Biochemist: How does a binder cover a surface where greasy side chains lie among carboxylates, amides and exposed backbone, without leaving those polar groups unpaired? That is the problem at this site on an OCP N-terminal domain-containing protein from Cyanobacteriota.

The target sequence is: MTYTVDEATRPALETFQRFDVDTQLALLWFGYLDLKEQLKPAPPLSVETPAKAVFDQFLDLSQEEQLKAQRDIINGAANNISQTYNSLSPNAKLDVWFLLAQGMEDGSIIQVPSDYQLPGETDEFVALIKNLEFEQRINFMLSAVEAMG

The starting minibinder, 87 residues long, is: MKLTKEELKEFLIKASEDFQKSGSKADFKAFLRAAIKALKENGYKLDYLKGFPKSDKELDEKYDSDDSDYPGDYSIFMIRLMILINN

This is the structural model for those sequences.
């Protein structure tokens, strides 16, 4: 089944897509931090998944190359990591970003600097997200990761 | 049987162990059956989880085909179930 953008999430998705790529990456990180306490305990994933295959490619890269690869996925660059990502199901695409965020937490993936501050233009988006219920927020996240590229 | 939120989360992790080791569709489906049953017995409404099977029949219909991405679904379903239990 083709996924459908939820009417409640459409304004958030449209706003998100207007930000530059590095602002989008930062928003994904801060969104993960906001959700992570409700994700505990997260079971370790030991099974080979399509998302894990993409994540493992990131682990082979330098931190500078990891940041470029994240930008490349969002921008739809014509390279191997982006093309592999684009072949994934919506759930697998979201799983890639959860794995990347977990890697940012443990240091295996390049981190958002601790002193980073979101641009003031993101205040409207943050307010939109704070008004979403959890399932709407998950639906927004699925829509955002599917629309990349 | 009624479980606390923490006991239910531990149950779900325990129920997923075979799948985590094997990666097989059969073990994935066994996990979902156990999860659906445990959540319903503890009063959780699964209607809020778009795309999540809400019965053994829906589970079989969704995953009987060879082209299902059940490993990708597992990760996101577990995340959504943890959020459901915590709210």
């Amino acid at each position: 089944m083709t996924y459908t953008v939820d009417e409640a999430t459409r304004p958030a998705l449209e706003t998100f897509q207007r930000f530059d790529v590095d602002t989008q990456l930062a928003l994904l990180w801060f969104g993960y931090l906001d959700l992570k306490e409700q994700l505990k305990p997260a079971p370790p994933l030991s099974v080979e998944t399509p998302a894990k295959a993409v994540f493992d490619q990131f682990l082979d890269l330098s931190q500078e190359e990891q940041l470029k690869a994240q930008r490349d996925i969002i921008n739809g660059a014509a390279n191997n990591i982006s093309q592999t990502y684009n072949s994934l199901s919506p759930n697998a695409k979201l799983d890639v970003w959860f794995l990347l965020a977990q890697g940012m937490e443990d240091g295996s993936i390049i981190q958002v600097p601790s002193d980073y501050q979101l641009p003031g233009e993101t205040d409207e988006f943050v307010a939109l997200i704070k008004n979403l219920e959890f399932e709407q927020r998950i639906n927004f996240m699925l829509s955002a990761v599917e629309a990349m590229g | 049987m009624k479980l606390t939120k923490e006991e239910l989360k531990e149950f779900l992790i325990k129920a997923s162990e075979d799948f985590q080791k094997s990666g097989s569709k059969a073990d994935f489906k066994a996990f979902l059956r156990a999860a659906i049953k445990a959540l319903k017995e503890n009063g959780y409404k699964l209607d809020y989880l778009k795309g999540f099977p809400k019965s053994d029949k829906e589970l079989d219909e969704k995953y009987d085909s060879d082209d299902s991405d059940y490993p990708g679904d597992y990760s996101i379903f577990m995340i959504r179930l943890m959020i459901l239990i915590n709210n």

Structural biologist: Every structure and binding effect here is computed, not measured. At the start, binder helix 4 supplies most of the interface. Its I76, I79 and I83 lie against a hydrophobic surface that includes target L39, L94, F98, F134 and I138, while neighbouring polar side chains pair with target N91, D95 and E135. Binder helix 1 rests on P41 in a target loop.

Biochemist: What happens with S75H in helix 4 and N87Y at the binder's C terminus?

Structural biologist: The pair is predicted to boost binding greatly. Histidine keeps serine's hydrogen bond to target D95, and its ring also reaches target L45 and F98. Tyrosine only grazes target Q38, whereas asparagine lay against target F134. Elsewhere, binder Q20 gains hydrogen bonds to target S46. Histidine plausibly suits this mix of acidic and greasy groups, though neither substitution is tested alone. This design becomes the current lead.

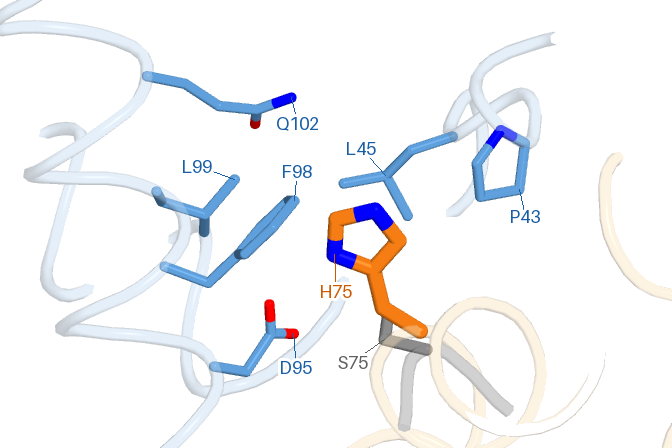
S75H near target L45, D95 and F98, with the old side chain in gray, the new one in orange and target residues in blue. Throughout, dashed lines are the polar contacts of just the one model drawn; the text follows the consensus of the predictions, so the two can differ.

Biochemist: And K50Y, in a binder loop, with D73N in helix 4?

Structural biologist: That gives a large predicted loss. Tyrosine trades lysine's contact with target N139 for target Y3, P90 and L142, and its backbone bonds to target N91. Asparagine retains aspartate's hydrogen bond to that same residue. Binder H75 leaves target F98, but the contacts don't readily explain so large a drop.

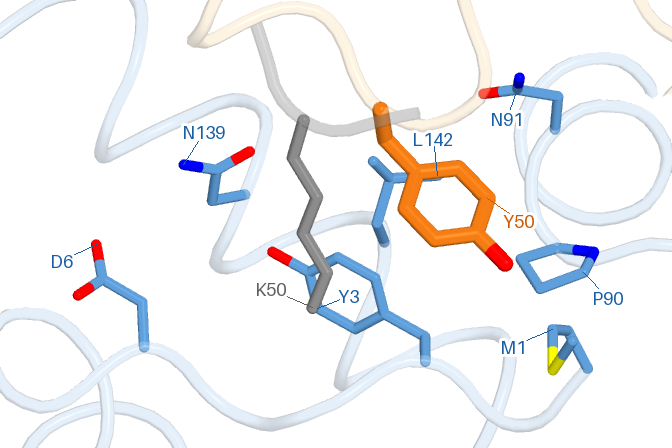
K50Y with target Y3, P90, N91, N139 and L142.

Biochemist: What about P71L alone, early in helix 4?

Structural biologist: It is expected to help. Proline only brushes target E48, T49 and P50, and leucine is similarly loose, adding a light touch on target V47. Binder R80 regains a salt bridge to target E135. With so little direct packing, the benefit may come from a changed local backbone. The current lead now carries L71.

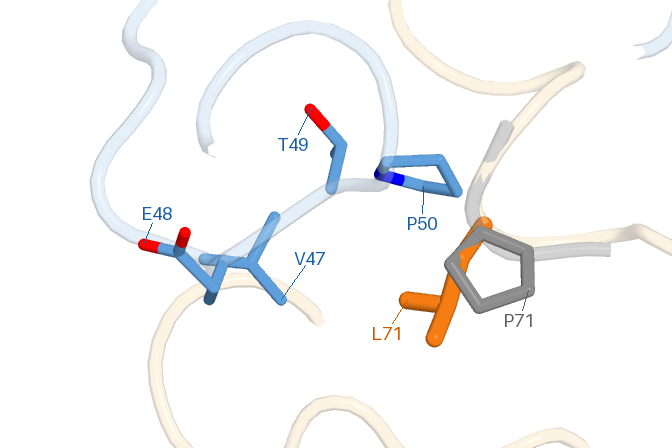
P71L beside target V47, E48, T49 and P50.

Biochemist: How does K50A with L71W fare?

Structural biologist: It is predicted to diminish binding sharply. Alanine, like lysine in the current lead, hardly meets the target. Tryptophan settles against target L45, T49 and P50, more closely than leucine does. Extra contact is thus no guarantee of improvement, and either substitution could be responsible.

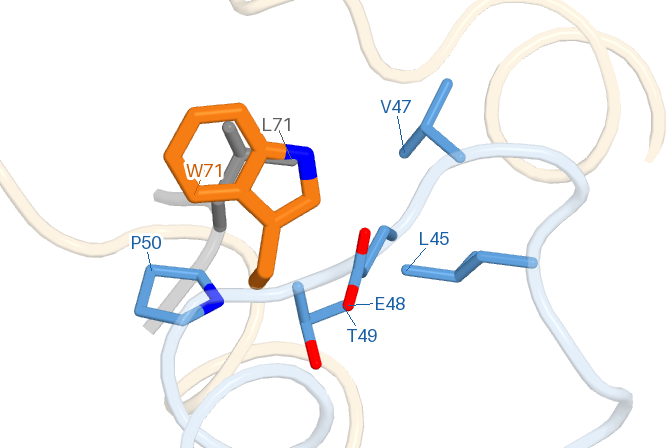
L71W with target L45, T49 and P50.

Biochemist: Suppose we combine L49F in the loop with Y74N in helix 4?

Structural biologist: The predicted loss is large. Phenylalanine lies against target E135 just as leucine does. Asparagine, however, gives up tyrosine's hydrogen bond to the backbone of target P44 and most of its contact with target L45. It is probably too short to do either job.

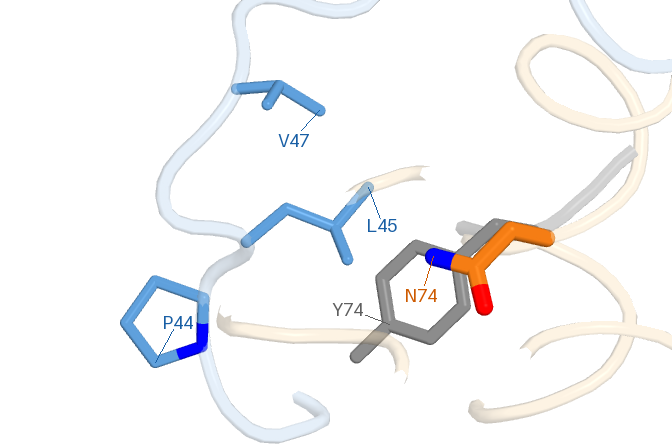
Y74N near target P44, L45 and V47.

Biochemist: What do K50P in the loop and R80Y in helix 4 do?

Structural biologist: They bring a predicted gain. Where lysine made only glancing contacts, proline fits against target I138 and L142, and its backbone bonds to target N91. Tyrosine surrenders arginine's salt bridge to target E135, but hydrogen-bonds to target N91 and lies against target L94 and I138. Covering this hydrophobic patch while pairing its amide may outweigh the lost charge pair. Both substitutions join the current lead.

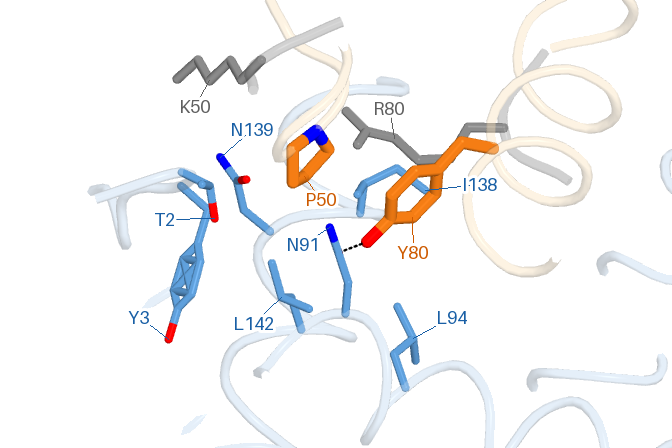
R80Y and K50P with target N91, L94, I138 and L142.

Biochemist: And L71F on its own?

Structural biologist: That is expected to hurt badly. Phenylalanine presses on target V47, where leucine only skims the stretch from target V47 to P50. The contacts offer no clear cause, though the earlier tryptophan design also fits the idea that aromatic bulk is unwelcome here.

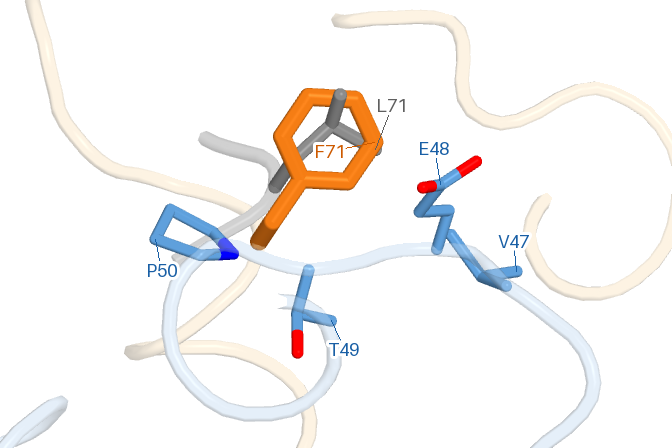
L71F beside target V47, E48, T49 and P50.

Biochemist: What comes of D69E, in the loop before helix 4, together with I76S within it?

Structural biologist: A large predicted loss. Glutamate loses aspartate's faint touch on target P50. Serine contacts target N91 and bonds to its backbone, but abandons isoleucine's packing against target L94, D95 and F98. I suspect that a small hydroxyl group cannot replace that hydrophobic cover.

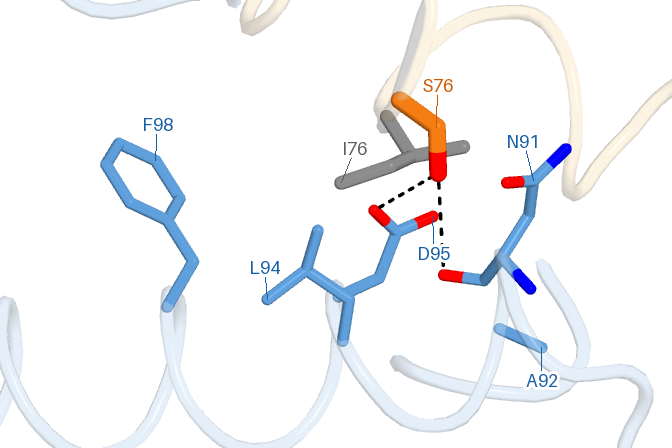
I76S among target N91, L94, D95 and F98.

Biochemist: How about the loop substitution Y48H?

Structural biologist: Predicted binding is essentially unchanged. Histidine keeps tyrosine's contact with target E135, adds a hydrogen bond to it and reaches target F134. The new bond may merely repay the cost of displacing water. The current lead keeps Y48.

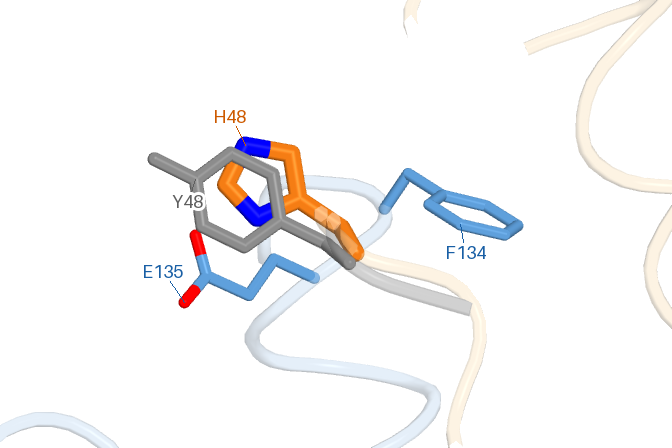
Y48H next to target F134 and E135.

Biochemist: What does H75D do in helix 4?

Structural biologist: It is predicted to diminish binding greatly. Histidine hydrogen-bonds to target D95, whereas aspartate puts a negative charge beside that carboxylate, making repulsion the likely cause. Aspartate does bond to the backbone of target S46, but loses contact with target L99, and binder Q20 loses its bonds to the target loop's backbone.

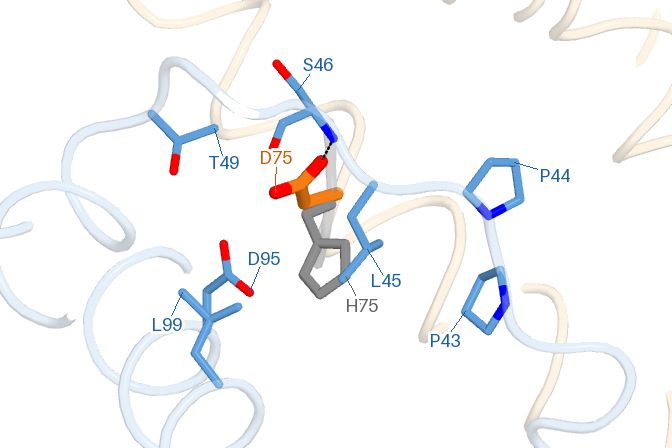
H75D with target L45, S46, D95 and L99.

Biochemist: And D73Q, in the same helix?

Structural biologist: Here the predicted loss is large. Aspartate only grazes target N91, glutamine finds no lasting partner, and binder K9 comes off target P41. Those small changes explain little. Aspartate might stabilize the start of its own helix, which would also fit the earlier design containing D73N.

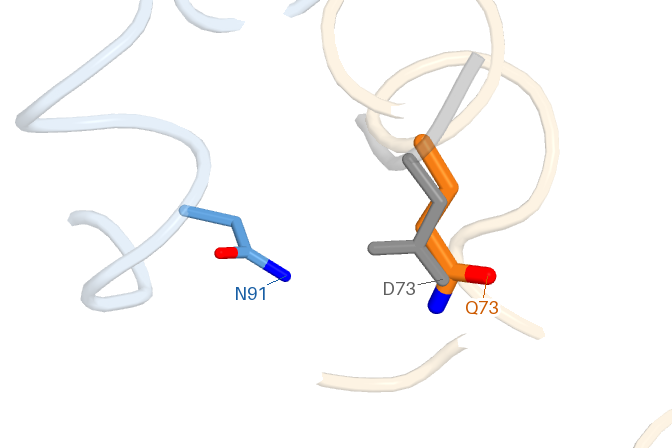
D73Q near target N91.

Biochemist: What about Y80E with M82Y, both in helix 4?

Structural biologist: They are expected to hurt. Glutamate loses tyrosine's bond to target N91 and hardly reaches target F134 and I138, unpromising neighbours for a charge. The new binder Y82 keeps methionine's contact with target L39 and adds target K40, but binder K9 and I13 both leave target P41. Either substitution may contribute.

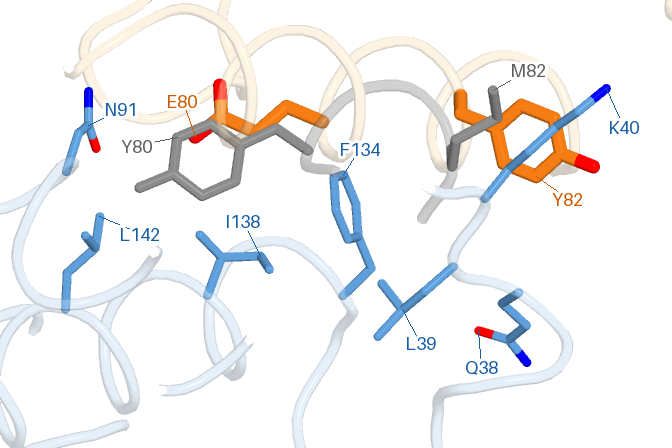
M82Y and Y80E with target L39, K40, N91, F134 and I138.

Biochemist: How does K9Y in helix 1 do alongside Y87F?

Structural biologist: There is a predicted loss. Binder Y9 bonds to the backbone of target P41, replacing lysine's bonds to the backbone of target Q38 and K40. Binder F87 stays against target E133 and F134 but, lacking a hydroxyl, loses the bond to target L132's backbone. The two effects cannot be separated.

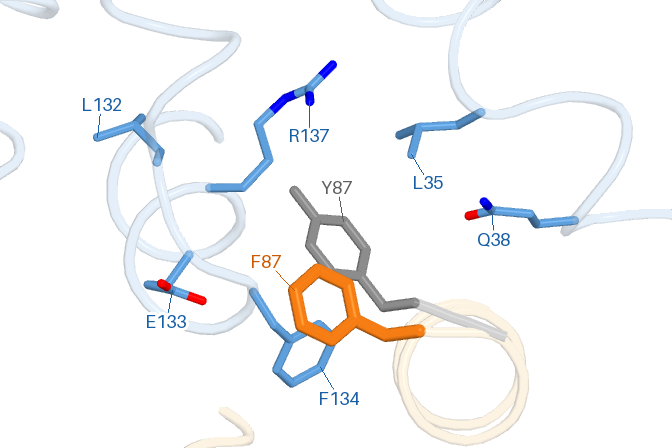
Y87F beside target L132, E133 and F134.

Biochemist: And if Y87F comes with I13V, in helix 1?

Structural biologist: That combination is predicted to diminish binding steeply. The shorter valine loses isoleucine's packing against target P41 and P44, only brushing target L39. Phenylalanine moves from target L132, E133 and F134 to target I129 and R137. Binder Y74 also loses its bond to target P44, suggesting a disturbance across the interface.

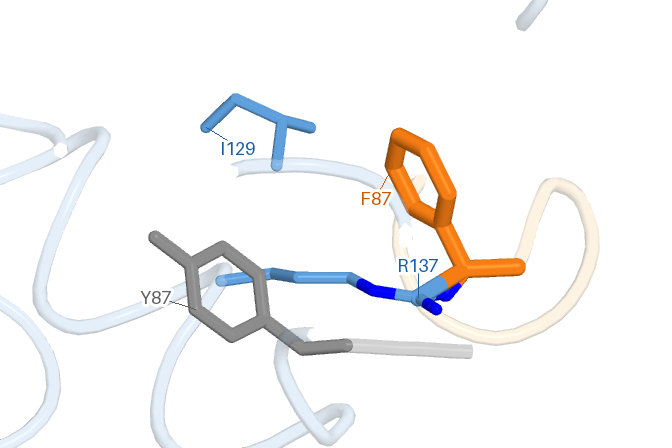
Y87F near target I129 and R137, with the old binder laid onto the new pose.

Biochemist: What is the result for F77N and Y80V in helix 4?

Structural biologist: A large predicted loss, and the binder cannot be placed reliably, so its new contacts are unknown. In the current lead, F77 scarcely meets target N91, while Y80 bonds to it and covers target L94 and I138. Removing both rings might undermine the binder's own packing as well as the interface.

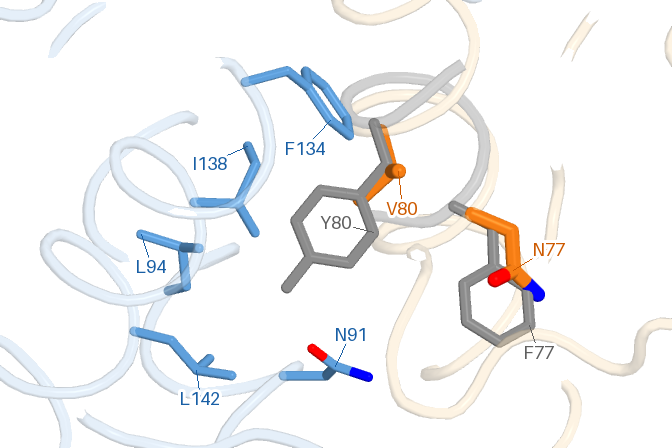
Y80V and F77N near target N91, L94 and I138, with the variant laid onto the earlier design's pose.

Biochemist: What about Y48R in the loop, paired with Y87F?

Structural biologist: This is expected to hurt considerably. Arginine stays against target E135 and adds a salt bridge to target D6, while phenylalanine exchanges tyrosine's partners for target R137. Binder K9, Y74 and I76 also lose interactions. Every design containing Y87F fares worse, which casts suspicion on it without isolating it.

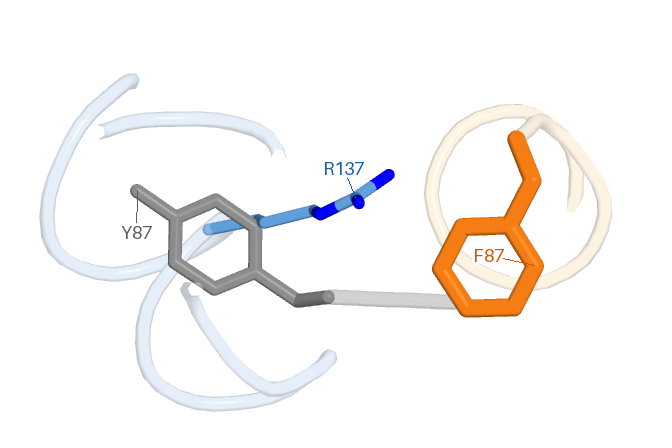
Y87F by target R137, with the old binder laid onto the new pose.

Biochemist: And D73I together with Y80E?

Structural biologist: The predicted loss is severe. No trustworthy arrangement of the complex emerges, so contacts cannot explain it. The design removes both binder D73, which lies lightly against target N91, and the tyrosine that bonds to that amide. Other replacements of either residue also accompany predicted losses.

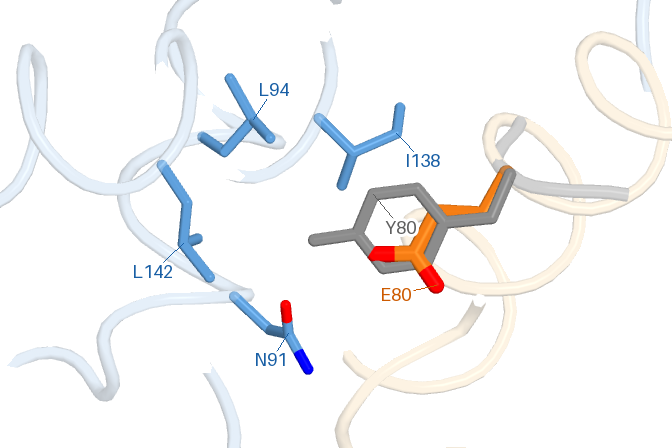
Y80E near target N91, L94, I138 and L142, with the variant laid onto the earlier design's pose.

Biochemist: How do K9N and Y87M compare with the current lead?

Structural biologist: They are predicted to leave binding about level, so neither is kept. Asparagine stays on target P41 and methionine on target F134, while the hydrogen bonds to the backbone of target Q38, K40 and L132 disappear. Those bonds therefore look dispensable, and the missing hydroxyl alone is unlikely to explain the Y87F designs.

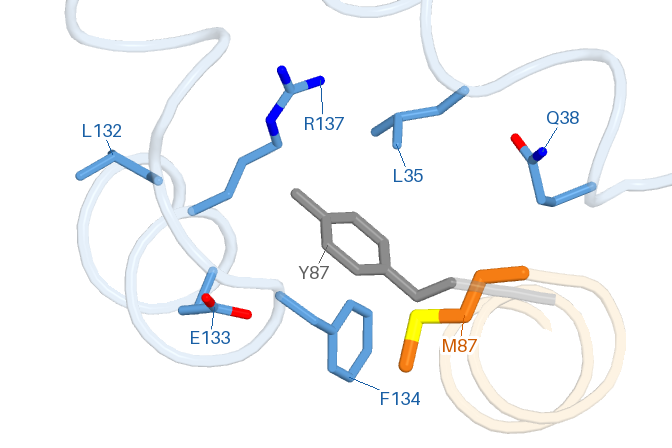
Y87M with target L132, E133 and F134.

Biochemist: What happens with K9I in helix 1 and I79W in helix 4?

Structural biologist: They are predicted to diminish binding heavily. Binder I9 keeps none of lysine's target contacts. Binder I79 sits against target L39 and F98, but tryptophan instead lies along target P41 to P44 and reaches target V47 and N91. The whole binder shifts, and its I13 and Q20 lose interactions with the target loop. The ring is probably too large for isoleucine's place.

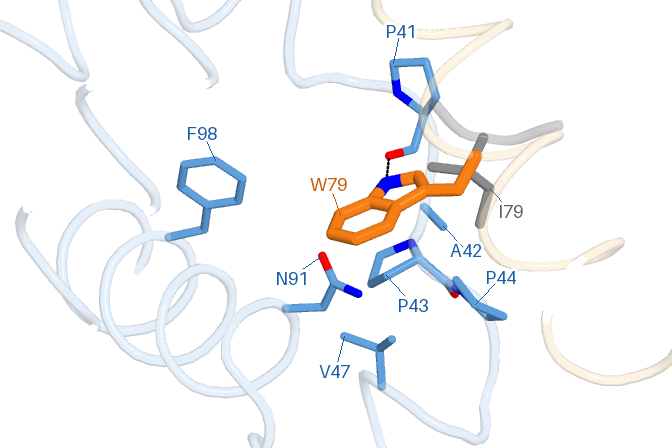
I79W with target P41, P43, P44, V47, N91 and F98, with the old binder laid onto the new pose.

Biochemist: Which design is best overall?

Structural biologist: The one carrying K50P, P71L, S75H, R80Y and N87Y. It shows a large predicted gain over the start, and its interface is modelled with confidence.

Its sequence is: MKLTKEELKEFLIKASEDFQKSGSKADFKAFLRAAIKALKENGYKLDYLPGFPKSDKELDEKYDSDDSDYLGDYHIFMIYLMILINY

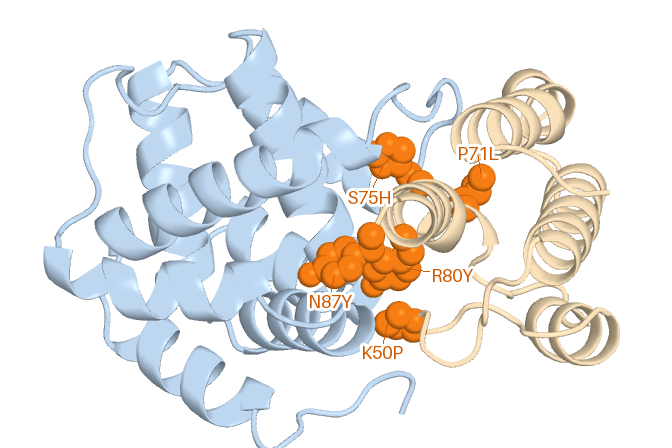
The whole final complex, with the target in pale blue, the binder in pale orange and side chains that differ from the start as orange spheres.

Biochemist: So what does this target want from a binder?

Structural biologist: The predictions favor a helix with medium-sized hydrophobic side chains at its centre: binder I76, I79 and I83 against target L35, L39, L94, F98 and F134. Around them go rings that both pack and hydrogen-bond, with binder H75 at target D95, binder Y80 at target N91, and binder Y74 at the backbone of target P44. Binder I13 and Q20 hold the target's proline-rich loop, while binder P50 covers target I138 and L142. Leucine at binder position 71 and aspartate at 73 are preferred despite little direct contact, and binder positions 9, 48 and 87 tolerate some alternatives.

Single substitutions in the binder argue against a negative charge at 75, phenylalanine at 71 and glutamine at 73. Paired ones suggest, less firmly, avoiding small polar residues at 74 and 76, tryptophan at 71 or 79, glutamate or valine at 80, and phenylalanine at 87. Overall, the predictions favor side chains that fit the hydrophobic surface and satisfy the polar groups beside it over those that simply touch more of the target.